Client: The target is a DUF2267 domain-containing protein from an Anaerolineae bacterium: MRHTPFWVRRDRMTKDEFLNAVQERLNLADKDEAETAVRSVLAATADRLTPEEANDLASQLPHELAEFIRRRPGGVQKMDYDTYIARIQHDLDLADPAQAERVARGVLSVVRDAVGEGEWQDVVSQMPMDMKEMFIQV

The starting design is a 91-residue minibinder: DYSGMSPAELAAALDRLKEMKGYLDRMVKRLTRVIPAQEKEMAEMEARGEAEGNEEYDDLLQNNARGKVKLPQAKIQQKINAKQIAAVEAQ

Co-folded model of the target and the binder:
């Protein structure tokens, strides 16, 4: 079980800290690649969440990254795990879904580190059964 | 076709094939567990009269149907992937 993230003390991770963590975990060339990956994963994740949960998640992320979440139109997009991965693969023009899964896991692990445990559990609880395992294991 | 590849190209190809193996193995393991779990939950919801007009039930139904198509396809891809790995290792 993960410890309470260091952000529990009300200090939000900065955009630079977030992107640095993603860049390091995915061994990306620069922060622009990290931001592109983060944008795709956050958008896909937020589209599976209710607007209320997406807003709650956004409130615990750096303001610049939260914008991608808060501007999502419509309601919950019903997608399974493989559709979620395929969307990220397409968004990032990745050669195969294994690369997309690695990117998603890397970004989500930084999201988990950045938000409170209660918020992370709320996100996990909204995932369909076939997606839940990935979110638990990050 | 792996003929004509350098040792460095073969090593890179093998790395990509092994990453795909991990993805396919996780997919087969996940779907094998999740498909019957989804069907059990749907049956329980039906018994409680909670299936009609229920977004949770509709989500389960759709995801279950998609998984049932994907599982046999993933098993075929596992076999293709295994043959590709063996071919690279034989070079």
């Amino acid at each position: 079980m993960r410890h309470t993230p260091f952000w529990v003390r009300r200090d939000r991770m900065t955009k630079d800290e977030f992107l640095n963590a993603v860049q390091e975990r995915l061994n990306l060339a620069d922060k622009d690649e990290a931001e592109t990956a983060v944008r795709s994963v956050l958008a896909a994740t937020a589209d599976r969440l209710t607007p209320e949960e997406a807003n709650d998640l956004a409130s615990q992320l750096p303001h610049e990254l939260a914008e991608f979440i808060r501007r999502r139109p419509g309601g919950v997009q019903k997608m399974d795990y493989d559709t979620y991965i395929a969307r990220i693969q397409h968004d990032l023009d990745l050669a195969d879904p294994a690369q997309a899964e690695r990117v998603a896991r890397g970004v989500l692990s930084v999201v988990r580190d950045a938000v409170g445990e209660g918020e992370w559990q709320d996100v996990v609880s909204q995932m369909p059964m076939d997606m839940k395992e990935m979110f638990i294991q990050v | 076709d792996y003929s004509g590849m350098s040792p460095a190209e073969l090593a890179a190809a093998l790395d990509r094939l092994k990453e795909m193996k991990g993805y396919l193995d996780r997919m087969v393991k996940r779907l094998t567990r999740v498909i019957p779990a989804q069907e059990k939950e749907m049956a329980e919801m039906e018994a409680r009269g909670e299936a009609e007009g229920n977004e949770e039930y509709d989500d389960l139904l759709q995801n279950n149907a998609r998984g049932k198509v994907k599982l046999p396809q993933a098993k075929i891809q596992q076999k293709i992937n295994a043959k590709q790995i063996a071919a690279v290792e034989a070079q």

Where do they meet?

Consultant: Binder helix 1 runs from target D96, P97 and A98, past E101 and D82, to M129, D130 and E133. Helix 2 meets target R48, D82 and loop residues K78 and D80. All structures and binding effects here are computed, not measured.

Client: The first step is D59E, in binder helix 2. D59 forms a salt bridge with target R48 and rests against K78. What happens?

Consultant: The variant is predicted to bind better and becomes the running best. E59 keeps both contacts. Its extra methylene may ease the reach to R48, though the contacts show no clear difference.

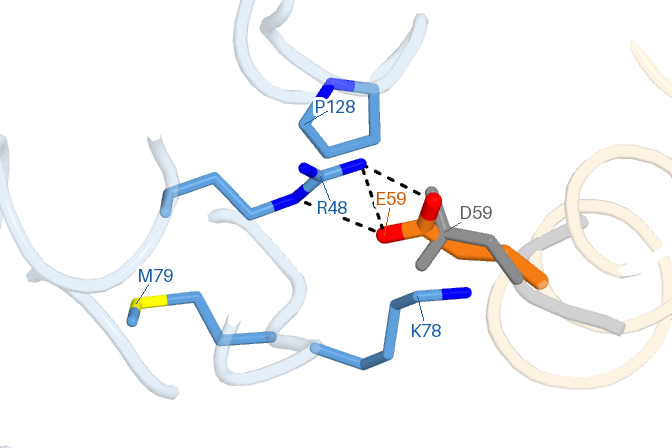
D59E beside target R48 and K78, with the old side chain gray, the new one orange and target residues blue. Dashes in these pictures mark polar contacts in a single prediction; the description keeps to bonds found in a majority of the models.

Client: What about R30E+N63Y? In helix 1, R30 lies against target Y81 and pairs with D82; in helix 2, N63 touches target D80.

Consultant: This is expected to be a much weaker binder, with no reliable placement on the target. Putting an acid opposite D82 is a plausible cause, but the bulky tyrosine could also contribute.

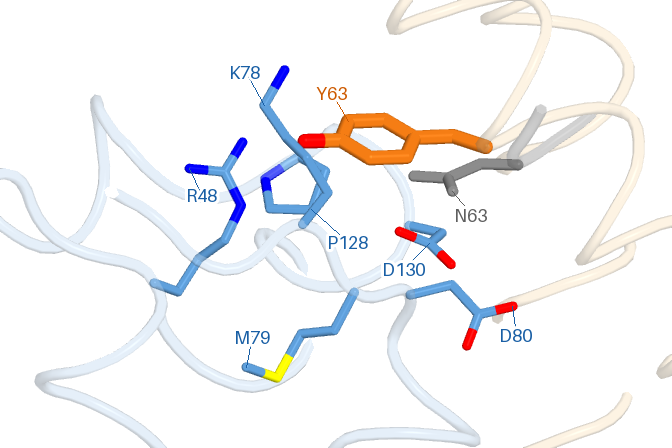
N63Y overlaid on the earlier pose, near target K78, M79 and D80.

Client: And Y23F+K70R? Y23, in helix 1, nestles against target P97, A98 and E101. K70, in helix 2, touches and pairs with target D82.

Consultant: Conservative as both look, the design is predicted to bind far worse, and its position becomes uncertain. The missing hydroxyl or the broader arginine tip could be responsible; this step cannot separate them.

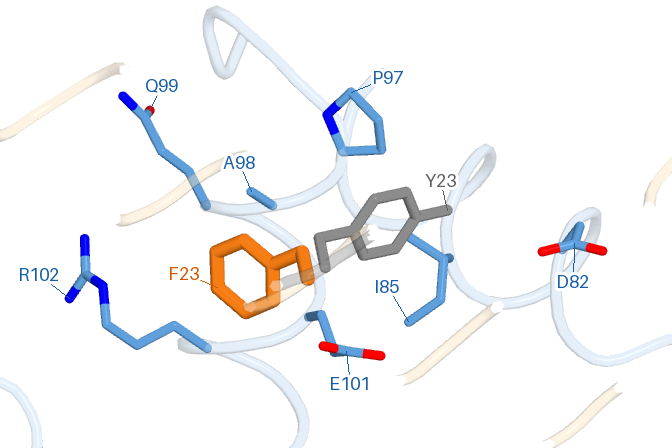
Y23F superimposed on the earlier pose, with target P97, A98 and E101.

Client: What does K70L do alone, replacing the lysine that pairs with target D82?

Consultant: It is expected to make a far weaker binder. No dependable pose emerges. Leucine cannot form the salt bridge, which may matter in this version of the design, and its branched shape may fit poorly.

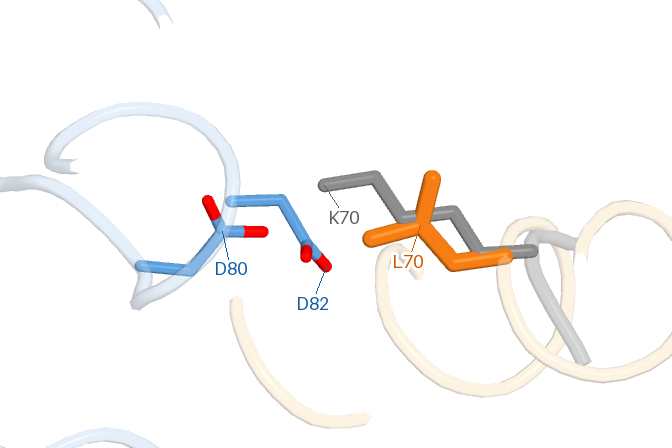
K70L placed on the earlier pose, near target D80 and D82.

Client: Next is R33F+E59A. R33, in helix 1, pairs with target E133, while E59 meets R48 and K78.

Consultant: The pair is predicted to bind much worse. Neither new side chain holds a stable contact, although binder A37 now touches target M129. Removing charge pairing from both helices probably costs more than that returns.

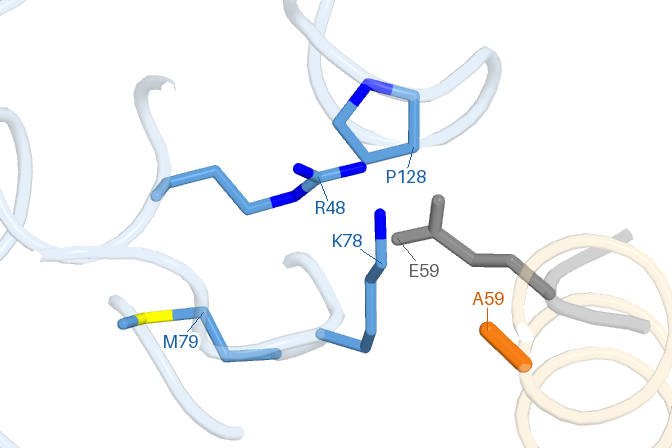
E59A with target R48 and K78.

Client: And R33H, changing only the partner of target E133?

Consultant: That is predicted to bind about as well as the running best, which stays. H33 only grazes E133, so this salt bridge seems dispensable. That casts suspicion on E59A in the previous step, although phenylalanine may be less welcome than histidine.

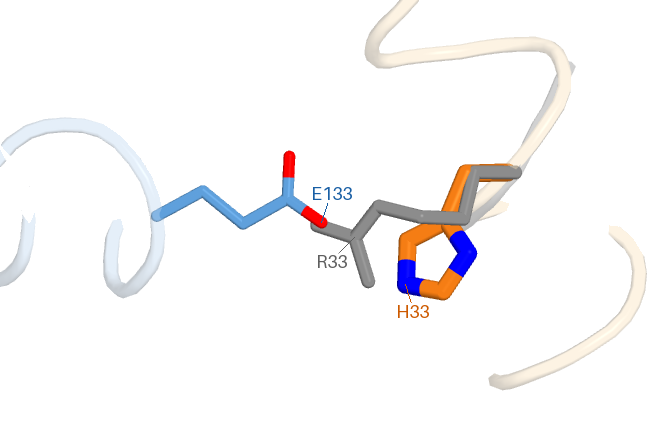
R33H beside target E133.

Client: How about V34F+R66N? V34, in helix 1, sits against target M129 and D130. R66, in helix 2, forms a salt bridge with target D80.

Consultant: We expect a weaker binder. F34 keeps valine's partners, N66 hardly reaches D80, and binder Q38 loses target M129. The ring may crowd this patch, but the lost salt bridge is another candidate.

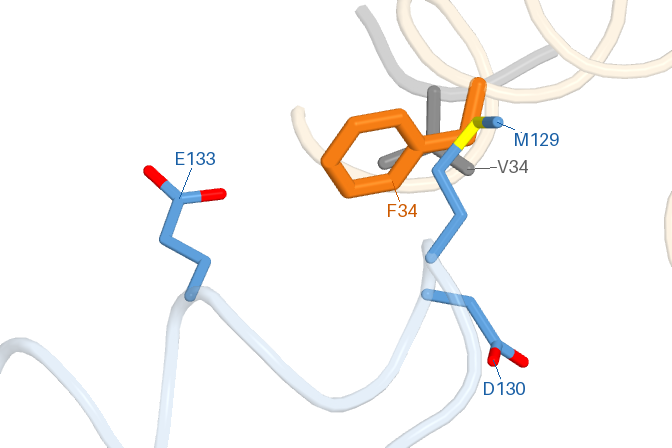
V34F with target M129, D130 and E133.

Client: What of Q38I, in helix 1, where the glutamine leans on target M129?

Consultant: It is predicted to bind worse. I38 only brushes M129, and binder N63 loses target D80. Isoleucine is more hydrophobic, but probably too short and stiff to follow glutamine's path to the methionine.

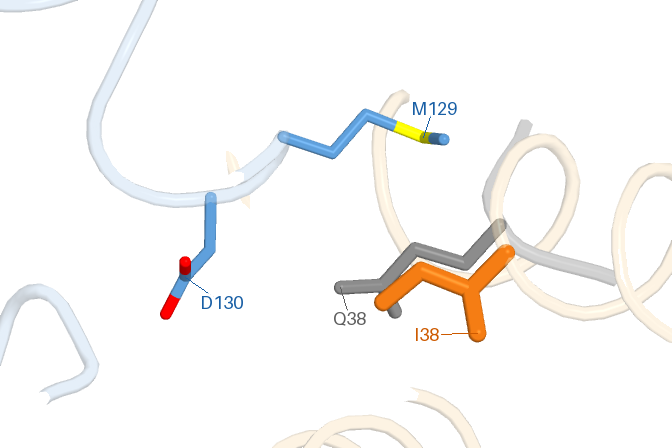
Q38I near target M129 and D130.

Client: Then R30H, replacing the arginine that meets target Y81 and D82?

Consultant: A much weaker binder is expected. H30 turns to target D130, touching it and hydrogen bonding to its backbone and to E133. Binder E55 also gains a backbone hydrogen bond with target K78. These apparently cannot replace a long, positive side chain at Y81 and D82.

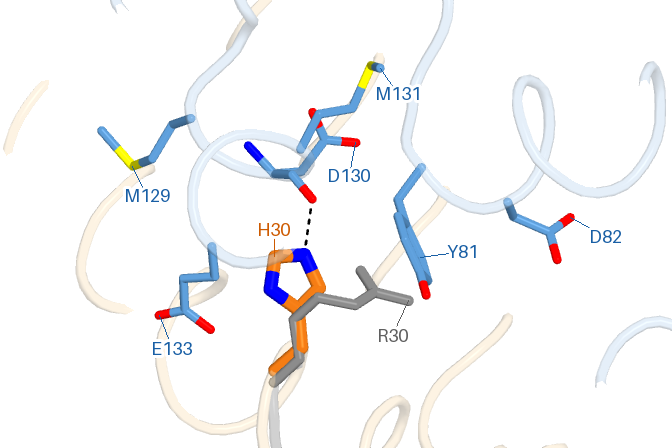
R30H among target Y81, D82, D130 and E133.

Client: What happens with R16A+E59D? In the running best, R16 of helix 1 pairs with target D96, and E59 meets R48 and K78.

Consultant: Together they are predicted to bind worse. A16 makes no lasting contact, D59 keeps R48 but loses K78, and binder N63 leaves D80. Both the lost salt bridge and the shorter acid could contribute.

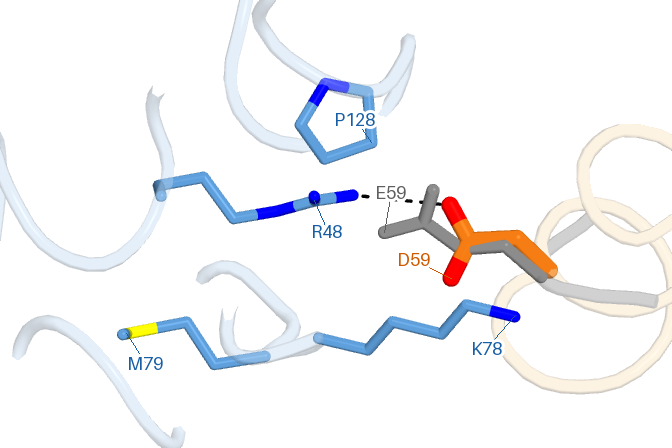
E59D near target R48 and K78.

Client: And R26S, in helix 1, where arginine forms a salt bridge with target E101?

Consultant: This mutation is expected to yield a far weaker binder, with no trustworthy docking arrangement. Serine is short and neutral, so the likely loss is the charge pairing with E101.

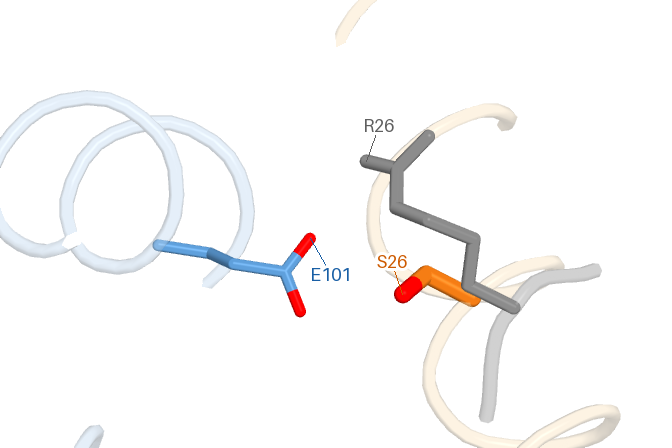
R26S overlaid on the earlier pose, opposite target E101.

Client: What about Y23R, replacing the ring against target P97, A98 and E101?

Consultant: It is predicted to bind far worse, and the complex becomes uncertain. Arginine could in principle pair with E101, but the small, nonpolar P97 and A98 probably suit tyrosine's shape better.

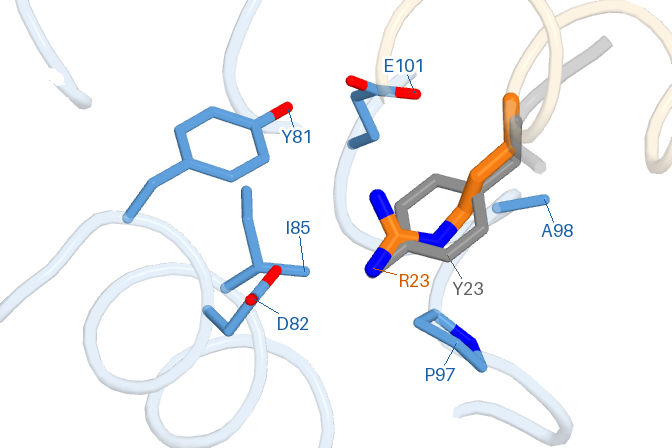
Y23R with target P97, A98 and E101.

Client: How does M27K+R66N fare? M27, in helix 1, just skims target D82, and R66 pairs with D80.

Consultant: The combination is expected to be a stronger binder, and both mutations enter the running best. K27 forms a salt bridge with D82, while N66 scarcely touches D80 and binder N63 loses it. The new charge pair is the likeliest benefit, but neither mutation appears alone.

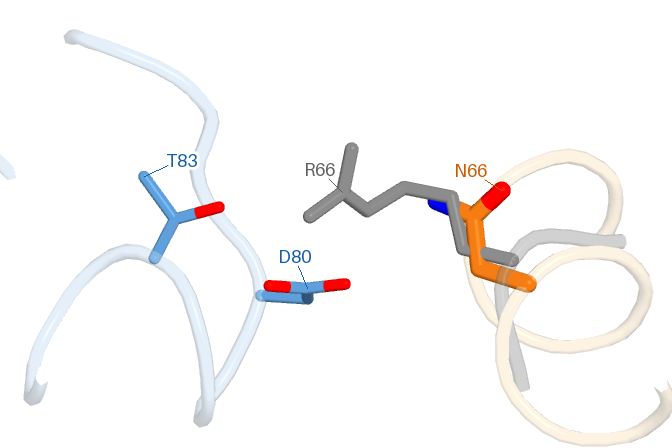
R66N beside target D80 and T83.

Client: Now Y23D+V34A. Y23 covers target P97, A98 and E101, and V34 meets M129 and D130.

Consultant: That design is predicted to bind much worse, without a credible pose. Both mutations remove packing surface, and aspartate would put negative charge near E101. Their separate shares are unknown.

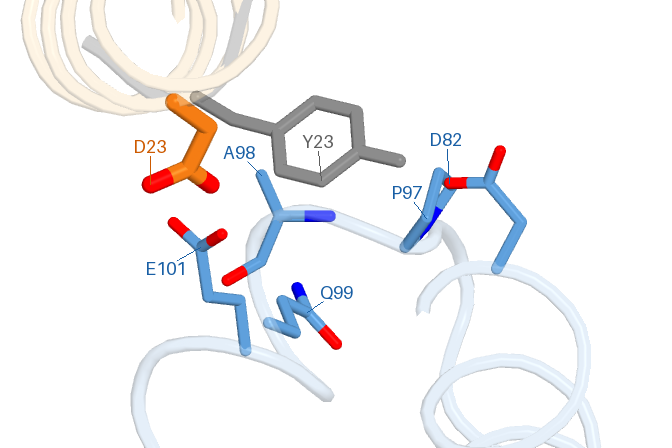
Y23D superimposed on the earlier pose, near target P97, A98 and E101.

Client: And G67S, in helix 2, where the glycine has no consistent contact with the target?

Consultant: It is expected to be a weaker binder. S67 makes no consistent contact either, so the contacts do not explain the result.

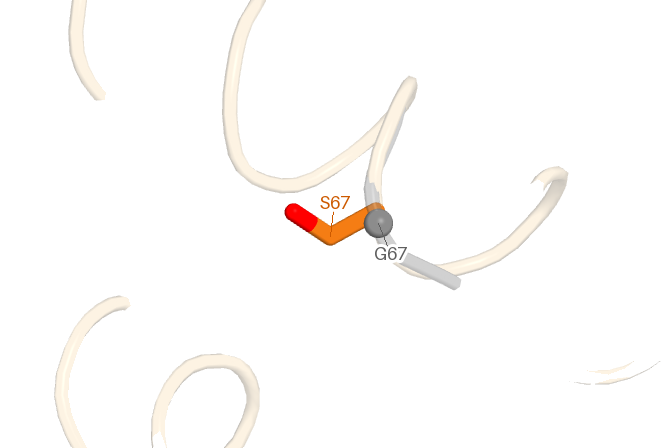
G67S, with no target residue close enough to be drawn.

Client: What does Y23I do in place of the tyrosine on target P97, A98 and E101?

Consultant: Again the variant is predicted to bind far worse, and it cannot be placed reliably. Hydrophobicity alone seems insufficient. Given the other replacements here, tyrosine's ring and hydroxyl may both matter.

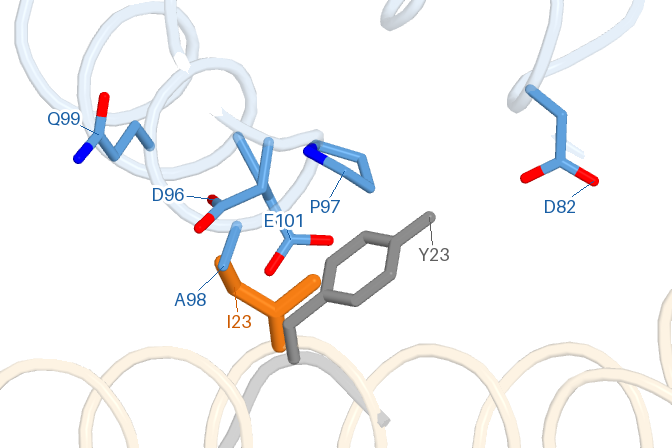
Y23I placed on the earlier pose, with target P97, A98 and E101.

Client: How about K70W? The lysine now forms salt bridges with target D80 and D82, and lies against D82.

Consultant: This is predicted to bind better and becomes the running best. W70 rests on D82 without the salt bridges, binder N63 regains D80, and N66 hydrogen bonds to D80. Unlike the leucine variant, this design has K27 pairing with D82, which may free position 70 from needing a charge.

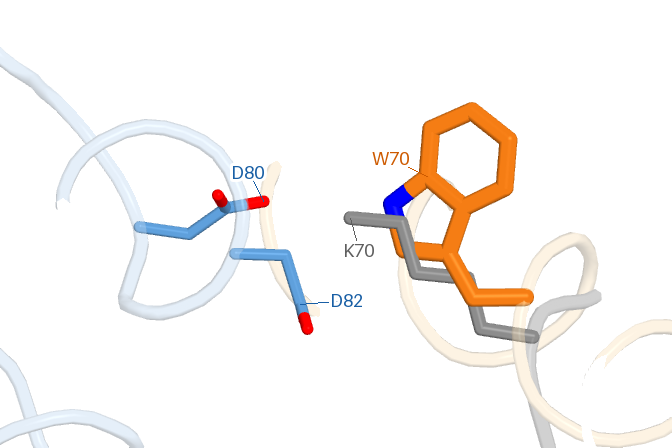
K70W beside target D80 and D82.

Client: And E59D by itself, shortening the acid at target R48 and K78?

Consultant: It is expected to bind about equally well, so E59 stays. D59 keeps both partners, though binder R16 loses its bridge to D96. Glutamate's earlier advantage apparently depends on the rest of the design.

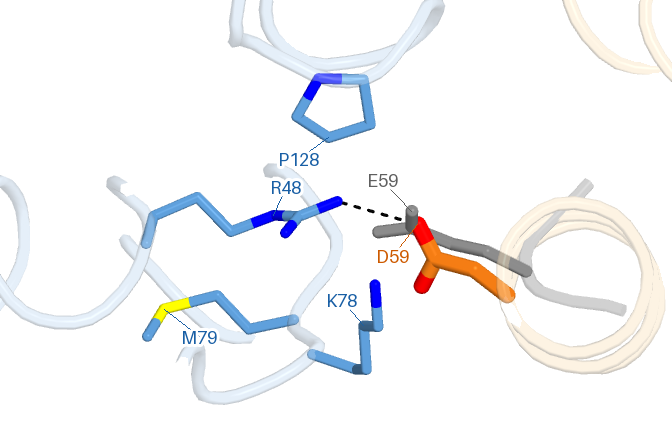
E59D with target R48, K78 and M79.

Client: What about W70E, replacing the ring that rests on target D82?

Consultant: The variant is predicted to bind much as before, and W70 stays. E70 sits close to the like charge of D82, so the contacts do not explain this tolerance. It suggests that the gain from tryptophan does not come simply from its ring.

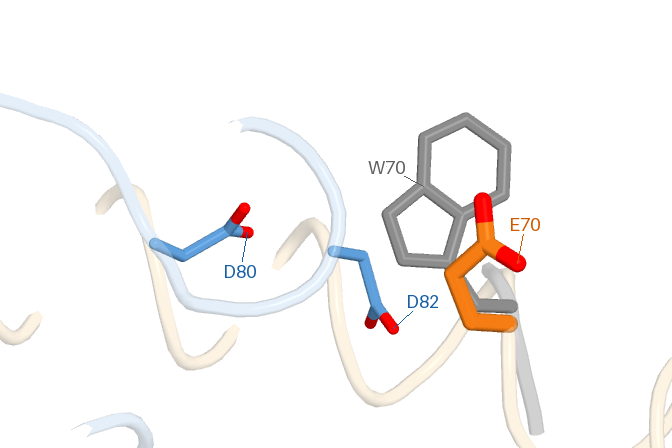
W70E near target D80 and D82.

Client: Which design is best overall?

Consultant: The one carrying M27K+D59E+R66N+K70W. It has a confidently modelled interface and is predicted to bind far better than the start: DYSGMSPAELAAALDRLKEMKGYLDRKVKRLTRVIPAQEKEMAEMEARGEAEGNEEYDELLQNNANGKVWLPQAKIQQKINAKQIAAVEAQ

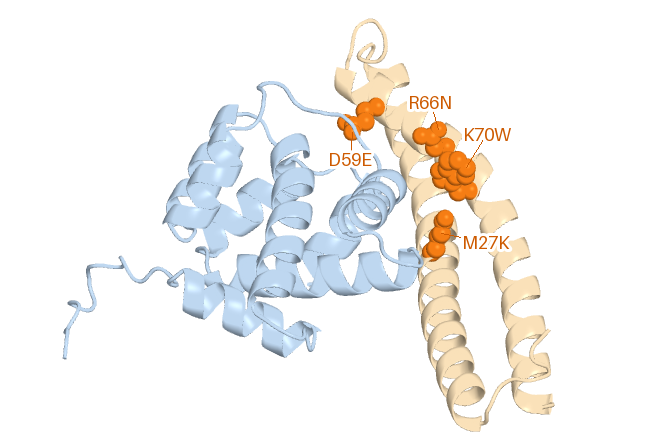
The final complex, with the target pale blue, the binder pale orange and side chains that differ from the start as orange spheres.

Client: So what does this target want from a binder?

Consultant: The predictions favor a helix 1 that offers long, positive side chains to the target's acids: R26 for E101, R30 for D82 and neighbouring Y81, and probably K27 for D82. They also favor tyrosine at 23, against target P97 and A98. Single mutations at 23, 26 and 30 are all predicted to bind far worse.

At one end of that helix, binder R16, E19 and M20 meet target D96 to R102, although none is changed alone. At the other, the predictions favor glutamine over isoleucine at 38 for target M129, and tentatively valine at 34. The bridge from R33 to target E133 looks optional.

On helix 2, they favor an acid at 59 facing target R48, with N63 and N66 beside D80. Position 70 accepts tryptophan or glutamate in designs with K27, while leucine fares badly in one without it. Avoid replacing Y23, shortening or neutralizing R26 and R30, and putting serine at 67. New hydrogen bonds elsewhere, as with H30, need not repay the loss of a central contact.